# A helical minibinder on the sheet of a DUF538 protein

The binder covered a patch of β-strands and adjoining loops on a DUF538 domain-containing protein from flowering plants (Mesangiospermae), where exposed aromatic and aliphatic side chains lay among positively charged ones. All structures and outcomes here came from computational assessment of the interface, with nothing measured in the laboratory.

Target sequence: MSTARTIERQREGAEIYRGEEICRKMSMELLEKVHLPRGLLLLPDLEEVGYKQSTGFVWLKQKKRADHYFREIRHLVSYAPEVTAFVENRRMKKIAGVKTKEMLIWVTLSDMYIEDPASGKITFKTPAGLSRSYPVSAFEPEQAEEEAEKNEKEQQQTN

Starting binder, 88 residues: NDENYSVEELQAMYDALEASVNEGDSAEEIMRKMAIAIRLLIRIDRKLDRLFDQPPSEDNERQIRQVIRIMVQATDLLNKLAKMLAAQ

The predicted pose of the binder on its target:
């Protein structure tokens, strides 16, 4: 079943949000609610976010593919225009539309989870069973840092 | 000995490689172009490492963003070439 068909079947009974700012806010709130880092889904031009609590199904739609480089772990991640997953406490399963660059190729990420919250680590898995763990801090939202830098530049210009 | 290529040079290497790819390329031509793409990606990785080792500046940040864009482009091209080879 295609991603688009899956989303269509999940719309009934789902919370659906539209508009970039509210989609970003609701995505971060969902991640916080399930105890995952808020920066995991850094999608700049979100058009729609849907969440069906009864199944845990979440979808994020954006105008076009987005790519993000997580500098702390030096890893490049690609997000398709439509990203879907099933969320539960400290875990995303059956992820679709997310790939990471491993060495020279794009590799699909299928799962992510925090096994032990005290460890400060989050684990990512591929369908082939390859896993890697990184500090949760690598996935903090950069939005506050960018706003602080922007405010400093504006203050210098007005003075 | 790997050269410290500029962002502009890396972009030009990508552009030339991308322009050379033809749907009718033979398996040998595809593999040769994949080797070129792999070498380019290694140069891109090294450029990013150098930029991350430099002090922060607006120019440095701009170059990092540009090199990451080239990395995405070159990775996509390598994947395309691999799909073309598999279709042989």
């Amino acid at each position: 079943m295609s991603t688009a068909r899956t989303i269509e079947r999940q719309r009934e009974g789902a919370e659906i949000y539209r508009g970039e700012e509210i989609c970003r806010k609701m995505s971060m709130e969902l991640l916080e609610k399930v105890h995952l880092p808020r920066g995991l889904l850094l999608l700049p031009d979100l058009e729609e976010v849907g969440y069906k609590q009864s199944t845990g199904f979440v979808w994020l739609k954006q105008k076009k593919r987005a790519d993000h480089y997580f500098r702390e772990i030096r890893h490049l991640v690609s997000y398709a225009p439509e990203v879907t997953a099933f969320v539960e406490n400290r875990r995303m399963k059956k992820i679709a539309g997310v790939k990471t660059k491993e060495m020279l190729i794009w590799v699909t990420l299928s799962d992510m989870y925090i096994e032990d919250p005290a460890s400060g680590k989050i684990t990512f898995k591929t369908p082939a069973g390859l896993s890697r763990s990184y500090p949760v801090s690598a996935f903090e939202p950069e939005q506050a840092e960018e706003e602080a830098e922007k405010n400093e530049k504006e203050q210098q210009q007005t003075n | 000995n790997d050269e410290n290529y500029s962002v502009e040079e890396l972009q030009a290497m990508y552009d030339a490689l991308e322009a050379s790819v033809n749907e009718g390329d033979s398996a040998e031509e595809i593999m040769r172009k994949m080797a070129i793409a792999i070498r380019l990606l290694i140069r891109i990785d090294r450029k990013l490492d150098r930029l991350f080792d430099q002090p922060p500046s607006e120019d440095n940040e701009r170059q990092i963003r540009q090199v990451i864009r080239i990395m995405v482009q070159a990775t996509d091209l390598l994947n395309k070439l691999a799909k073309m080879l598999a279709a042989q």

The binder's second and third helices faced this patch. On the target, Tyr69, Arg71 and Arg74 formed one end, Leu76 and Lys101 the middle, and Leu104, Ile105, Trp106 and Arg65 the other end. Each design was made from the best design so far, and its swaps were kept only if it ranked better.

## 1. F52L, I68M and V72R

With F52L, I68M and V72R, the design ranked worse than the start. Binder Phe52 and Ile68 had rested against target Tyr69, and binder Val72 against target Asp67 and Leu76. The variant could not be placed reliably, leaving the responsible swap unclear.

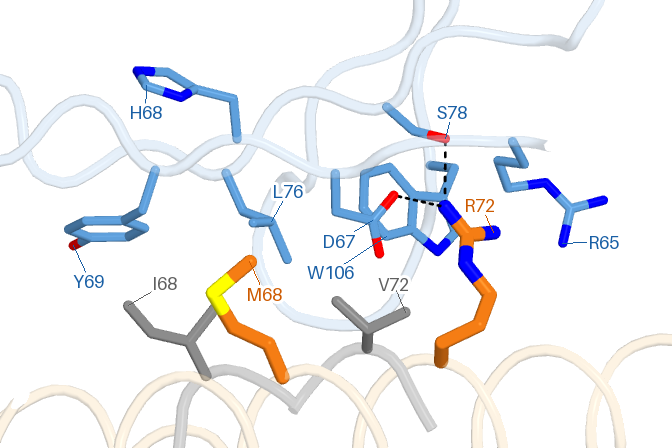
V72R and I68M, with old side chains gray, new ones orange, and target residues including Asp67, Tyr69 and Leu76 blue. Only one of the repeated predictions is pictured each time, with dashes for its possible hydrogen bonds; the text counts only contacts that most of the models share.

## 2. E58R

E58R left the ranking essentially unchanged. Neither glutamate nor arginine at this helix 3 position held a lasting contact with the target, which probably explains why reversing the charge mattered so little.

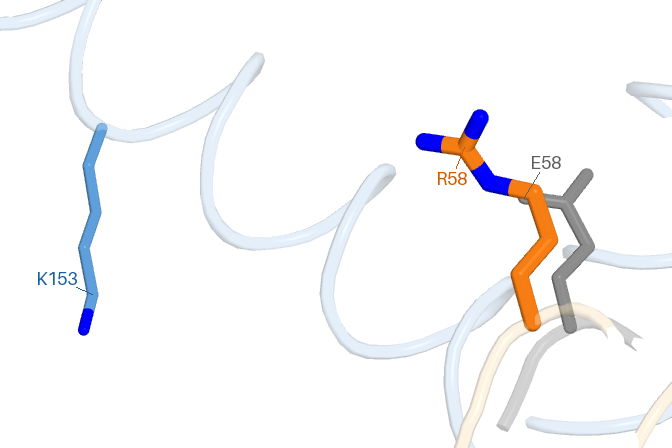
E58R, with target Lys153.

## 3. L78M

L78M gave a better predicted binder and was kept. On helix 3, Leu78 had touched target Leu104, whereas methionine reached Ile105 as well. Binder Asn79 also gained a contact with target Ile105 and a hydrogen bond to the Trp106 backbone. The longer, unbranched side chain may have let the helix settle against this strand.

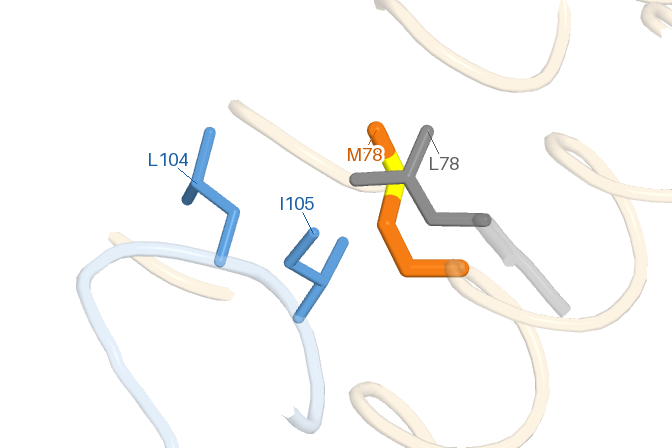
L78M beside target Leu104 and Ile105.

## 4. L41Y

L41Y underperformed design 3 in silico. Leu41, on binder helix 2, had made a hydrophobic contact with target Leu104, and with tyrosine no dependable arrangement of the complex emerged. A larger ring with a polar tip may have fitted poorly against that loop.

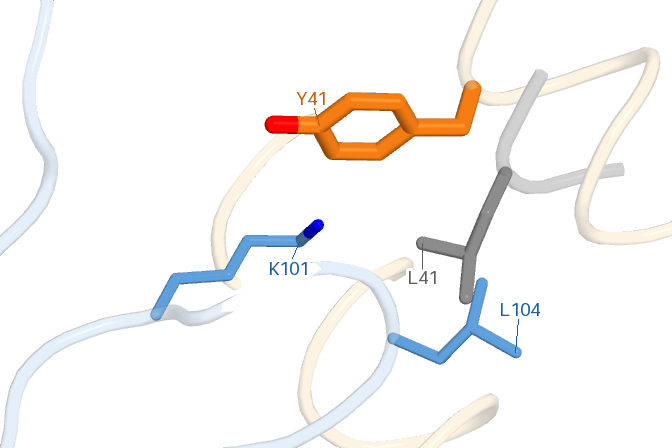
L41Y near target Lys101 and Leu104.

## 5. D53F and M71Y

Together, D53F and M71Y were predicted to destabilize the complex. Binder Asp53 had grazed target Arg74, while phenylalanine found no regular partner. Binder Tyr71 retained methionine's contacts with target Leu76 and Lys101 and added Tyr69. Either the lost negative charge or the stiffer, bulkier ring could have outweighed that addition.

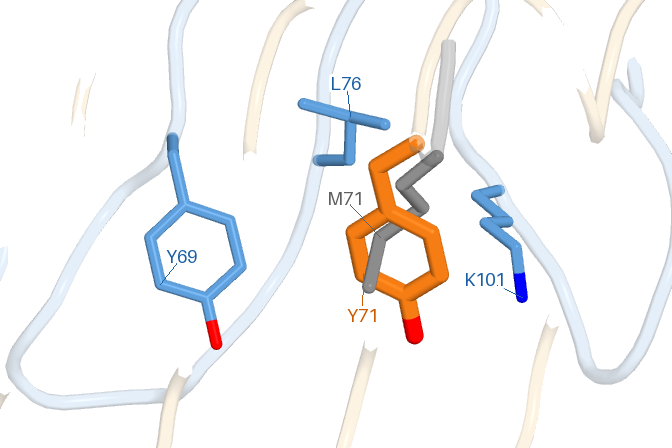
M71Y among target Tyr69, Leu76 and Lys101.

## 6. E61I and N79V

The design carrying E61I and N79V ranked far worse. Binder Glu61 had formed a salt bridge with target Arg71, and binder Asn79 a hydrogen bond to the target's Trp106 backbone. The new geometry was uncertain, but neither hydrophobic side chain could supply those polar interactions, a plausible cause of the drop.

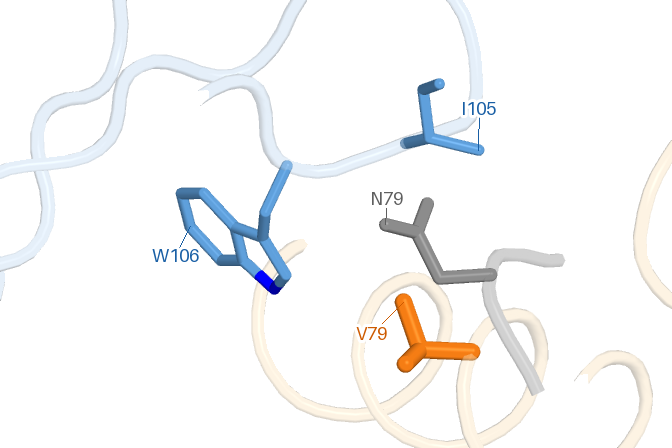
N79V beside target Ile105 and Trp106.

## 7. F52L

On its own, F52L outperformed design 3 in silico and was carried forward. Leucine on helix 2 preserved the contacts with target Tyr69, Arg71 and Arg74. Binder Asp45 and Asp53 gained salt bridges to target Lys101 and Arg74 respectively, and binder Ile64 met target Arg71. The smaller side chain perhaps allowed a closer approach. This also suggested that design 1 had suffered from its other swaps.

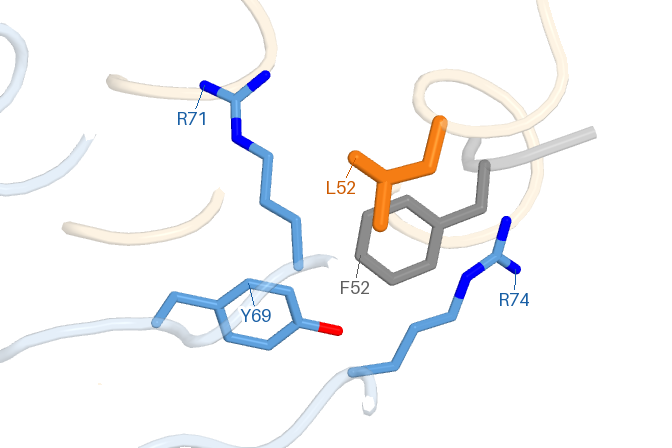
F52L among target Tyr69, Arg71 and Arg74.

## 8. I38T and R65Q

Adding I38T and R65Q produced what was expected to be a stronger binder, and both swaps stayed. Binder Thr38 lay against target Leu104, as isoleucine had. The binder's Arg65 had contacted target Lys150 and paired with Glu154, outside the main patch, whereas glutamine only brushed target Arg71. Binder Ile64 also slipped away from that arginine. These contacts did not explain the gain, and neither swap was tested alone.

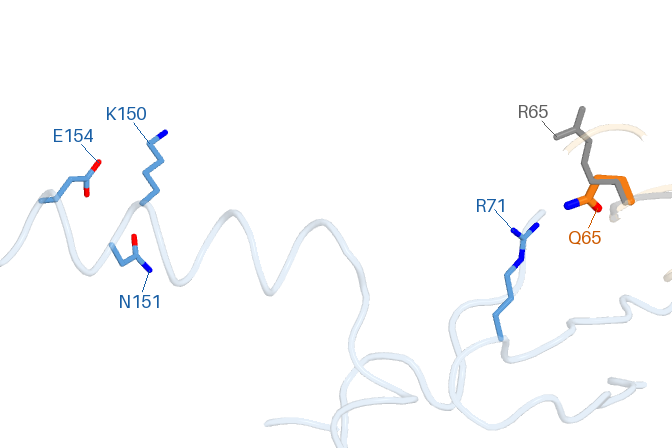
R65Q, with target Arg71, Lys150 and Glu154.

## 9. S26T

S26T ranked about level with design 8, which remained the best design so far. The position lay in a binder loop, and neither serine nor threonine engaged the target consistently.

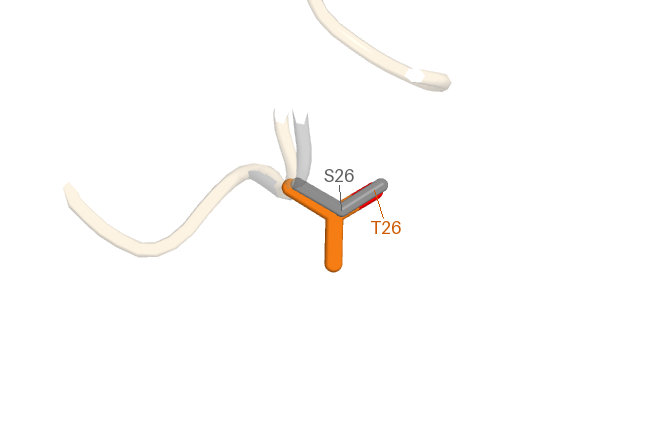
S26T, with no target residue near enough to draw.

## 10. L52D

L52D made a far poorer predicted binder. Aspartate formed a salt bridge with target Arg71, but gave up leucine's packing against Tyr69, Arg71 and Arg74, and binder Asp53 lost its bridge to target Arg74. Despite the surrounding positive charge, this spot apparently needed a nonpolar group to cover the tyrosine ring and arginine stems.

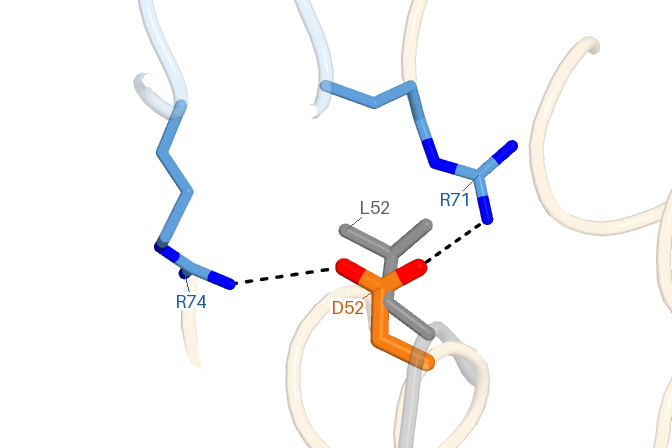
L52D near target Arg71 and Arg74, with the old binder superimposed on the new pose.

## 11. D53Q and I68W

Combining D53Q with I68W ranked the design far below the best so far. Binder Asp53 had paired with target Arg74, and binder Ile68 had leaned on target Tyr69. No trustworthy placement was found for the variant. Removing the charge, crowding the tyrosine with an indole, or both could have been responsible.

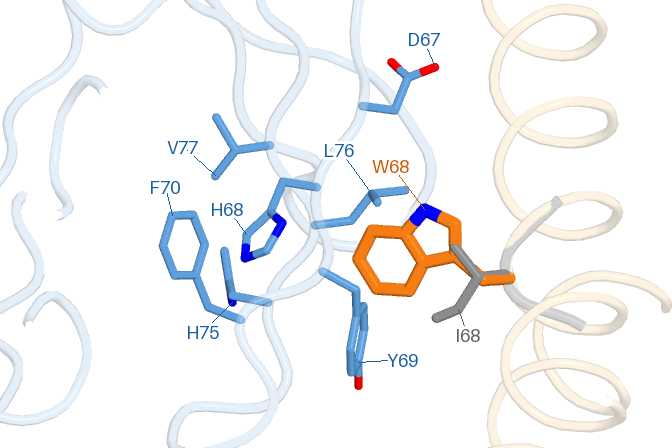
I68W overlaid on the earlier design's pose, near target residues including Asp67, Tyr69 and Leu76.

## 12. L48F, I64V and D76P

L48F, I64V and D76P were predicted to destabilize the complex severely. Binder Leu48 had contacted target Tyr69, and binder Ile64 had skimmed target Arg71. Binder Asp76 had made a salt bridge to target Arg65 and a hydrogen bond to Trp106. Proline could form neither and might have distorted helix 3, but the model was too uncertain to show what happened.

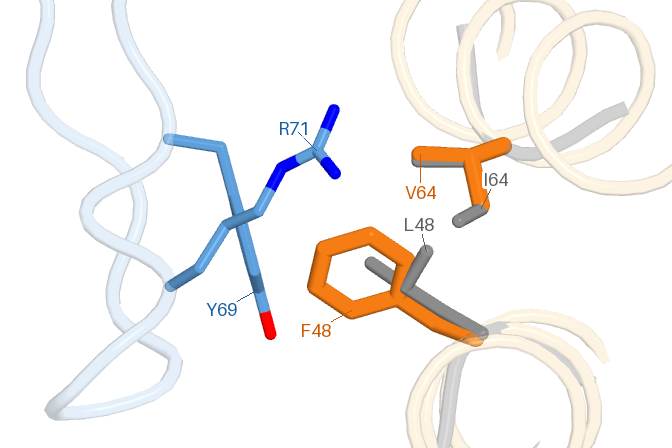
L48F and I64V overlaid on the earlier design's pose, with target Tyr69 and Arg71.

## 13. L48K, D49N and D76Y

The set L48K, D49N and D76Y underperformed by a wide margin in silico. Binder Lys48 still reached target Tyr69, but binder Asn49 lacked aspartate's bridge to target Arg74, which binder Leu52 also released. Binder Tyr76 lay against target Arg65 and Trp106 and hydrogen-bonded to target Ser78, while binder Val72 picked up target Trp106. The new contacts seemingly could not replace the salt bridges, and lysine added positive charge to an already basic patch.

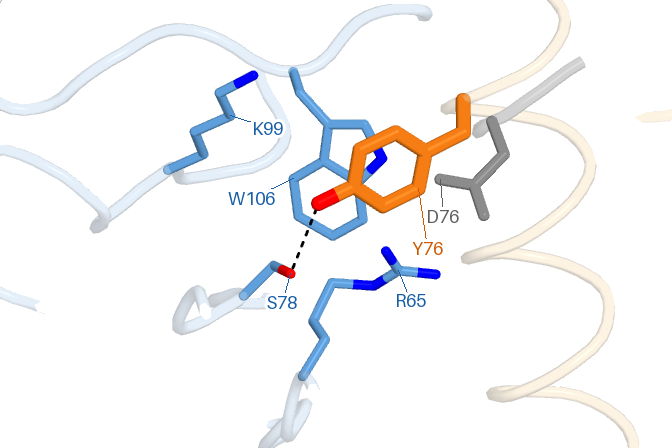
D76Y among target Arg65, Ser78, Lys99 and Trp106.

## 14. D76N

With D76N alone, the design was expected to be a much weaker binder. Asparagine hydrogen-bonded to target Arg65 and Trp106, but the salt bridge to that arginine was gone. Because the two side chains are nearly the same shape, the result pointed to the negative charge as the important feature.

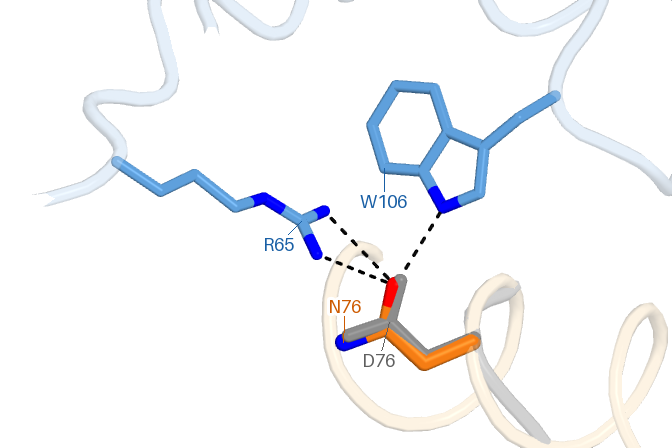
D76N near target Arg65 and Trp106, with the old binder superimposed on the new pose.

## 15. N79S

N79S made no appreciable difference to the ranking and was not adopted here. Serine kept the hydrogen bond to the target's Trp106 backbone while losing asparagine's packing against Ile105 and Trp106, and binder Met71 gained a contact with target Tyr69. A small hydrogen-bonding side chain appeared sufficient.

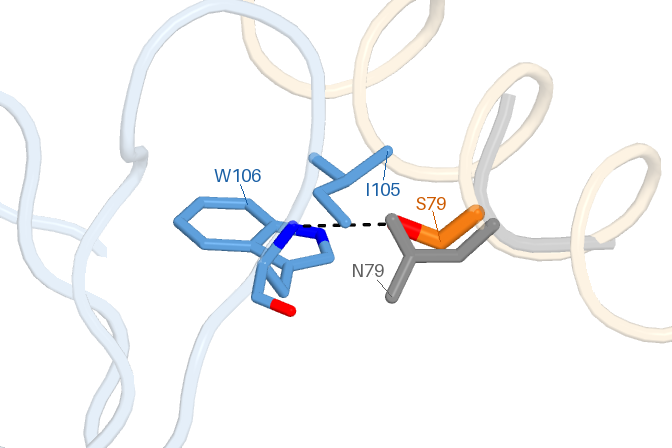
N79S beside target Ile105 and Trp106.

## 16. R32P, Q65P and N79S

R32P, Q65P and N79S together ranked better than design 8, and all were kept. Neither proline had a persistent target contact. Binder Ser79 again bonded to the target's Trp106 backbone, and binder Ile64 regained target Arg71. Since N79S alone had been neutral, the gain presumably involved one or both prolines. Proline usually disrupts helices, and the contacts offered no clear mechanism.

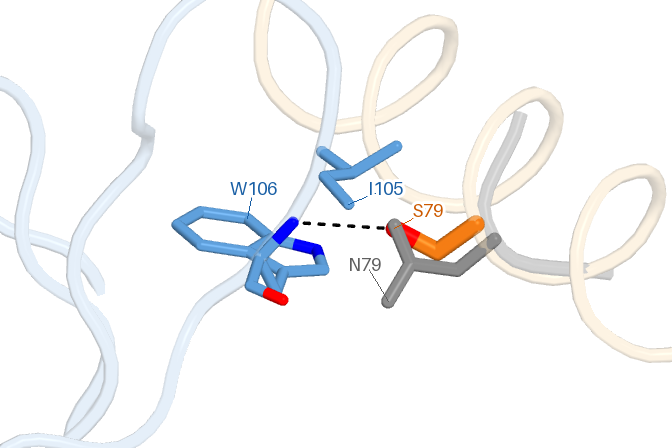
N79S, with target Ile105 and Trp106.

## 17. L52Q, M78F and S79W

L52Q, M78F and S79W yielded a far poorer predicted binder than design 16. Binder Gln52 hydrogen-bonded to target Tyr69 and stayed against it and Arg74, but lost Arg71. Binder Phe78 held target Leu104 without Ile105, and binder Trp79 traded the backbone hydrogen bond for packing against target Ile105 and Trp106. Any of these losses could have contributed.

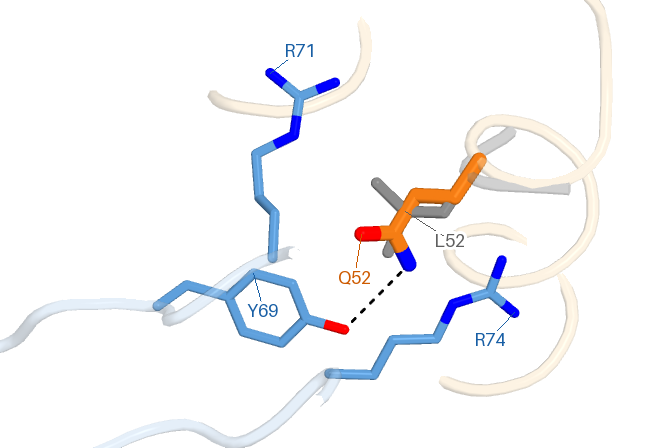
L52Q near target Tyr69, Arg71 and Arg74, with the old binder superimposed on the new pose.

## What the predictions favored

Design 16 was the best overall. It carried R32P, I38T, F52L, R65P (by way of glutamine), L78M and N79S, ranked far better than the start, and had a confidently predicted interface.

Final binder: NDENYSVEELQAMYDALEASVNEGDSAEEIMPKMAIATRLLIRIDRKLDRLLDQPPSEDNERQIPQVIRIMVQATDLMSKLAKMLAAQ

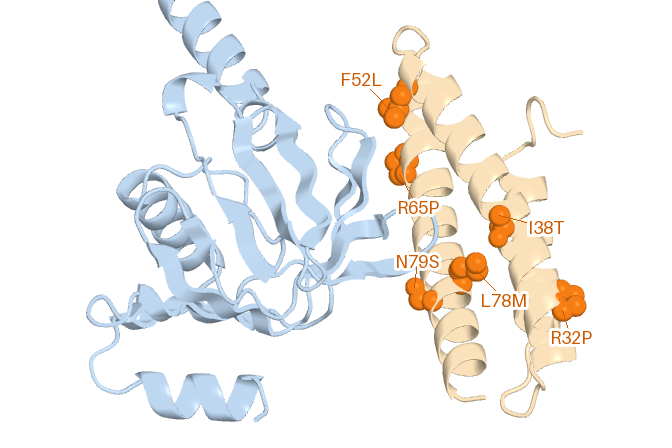
The final complex, with the target pale blue, the binder pale orange, and side chains that differ from the start as orange spheres.

The predictions favored a core of medium-sized, mostly nonpolar side chains. Binder Leu48, Leu52, Ile68 and Met71 surrounded target Tyr69, while binder Met71 and Val72 covered target Leu76. Binder Thr38, Leu41, Thr75 and Met78 lined the target stretch from Leu104 to Trp106. Single swaps supported leucine at binder positions 41 and 52 and methionine at 78.

Around that core, the models favored acids facing the target's basic residues: binder Asp45 with target Lys101, Asp49 and Asp53 with target Arg74, Glu61 with target Arg71, and Asp76 with target Arg65. The evidence was cleanest for binder Asp76, where even the matching amide fared far worse. At binder position 79, either serine or asparagine supplied the hydrogen bond to the target backbone.

The changes to avoid, by these predictions, were neutralizing those acids, putting an acid at binder position 52, and introducing bulky aromatics at the interface. Every design that added an aromatic ranked worse, although only L41Y tested one in isolation.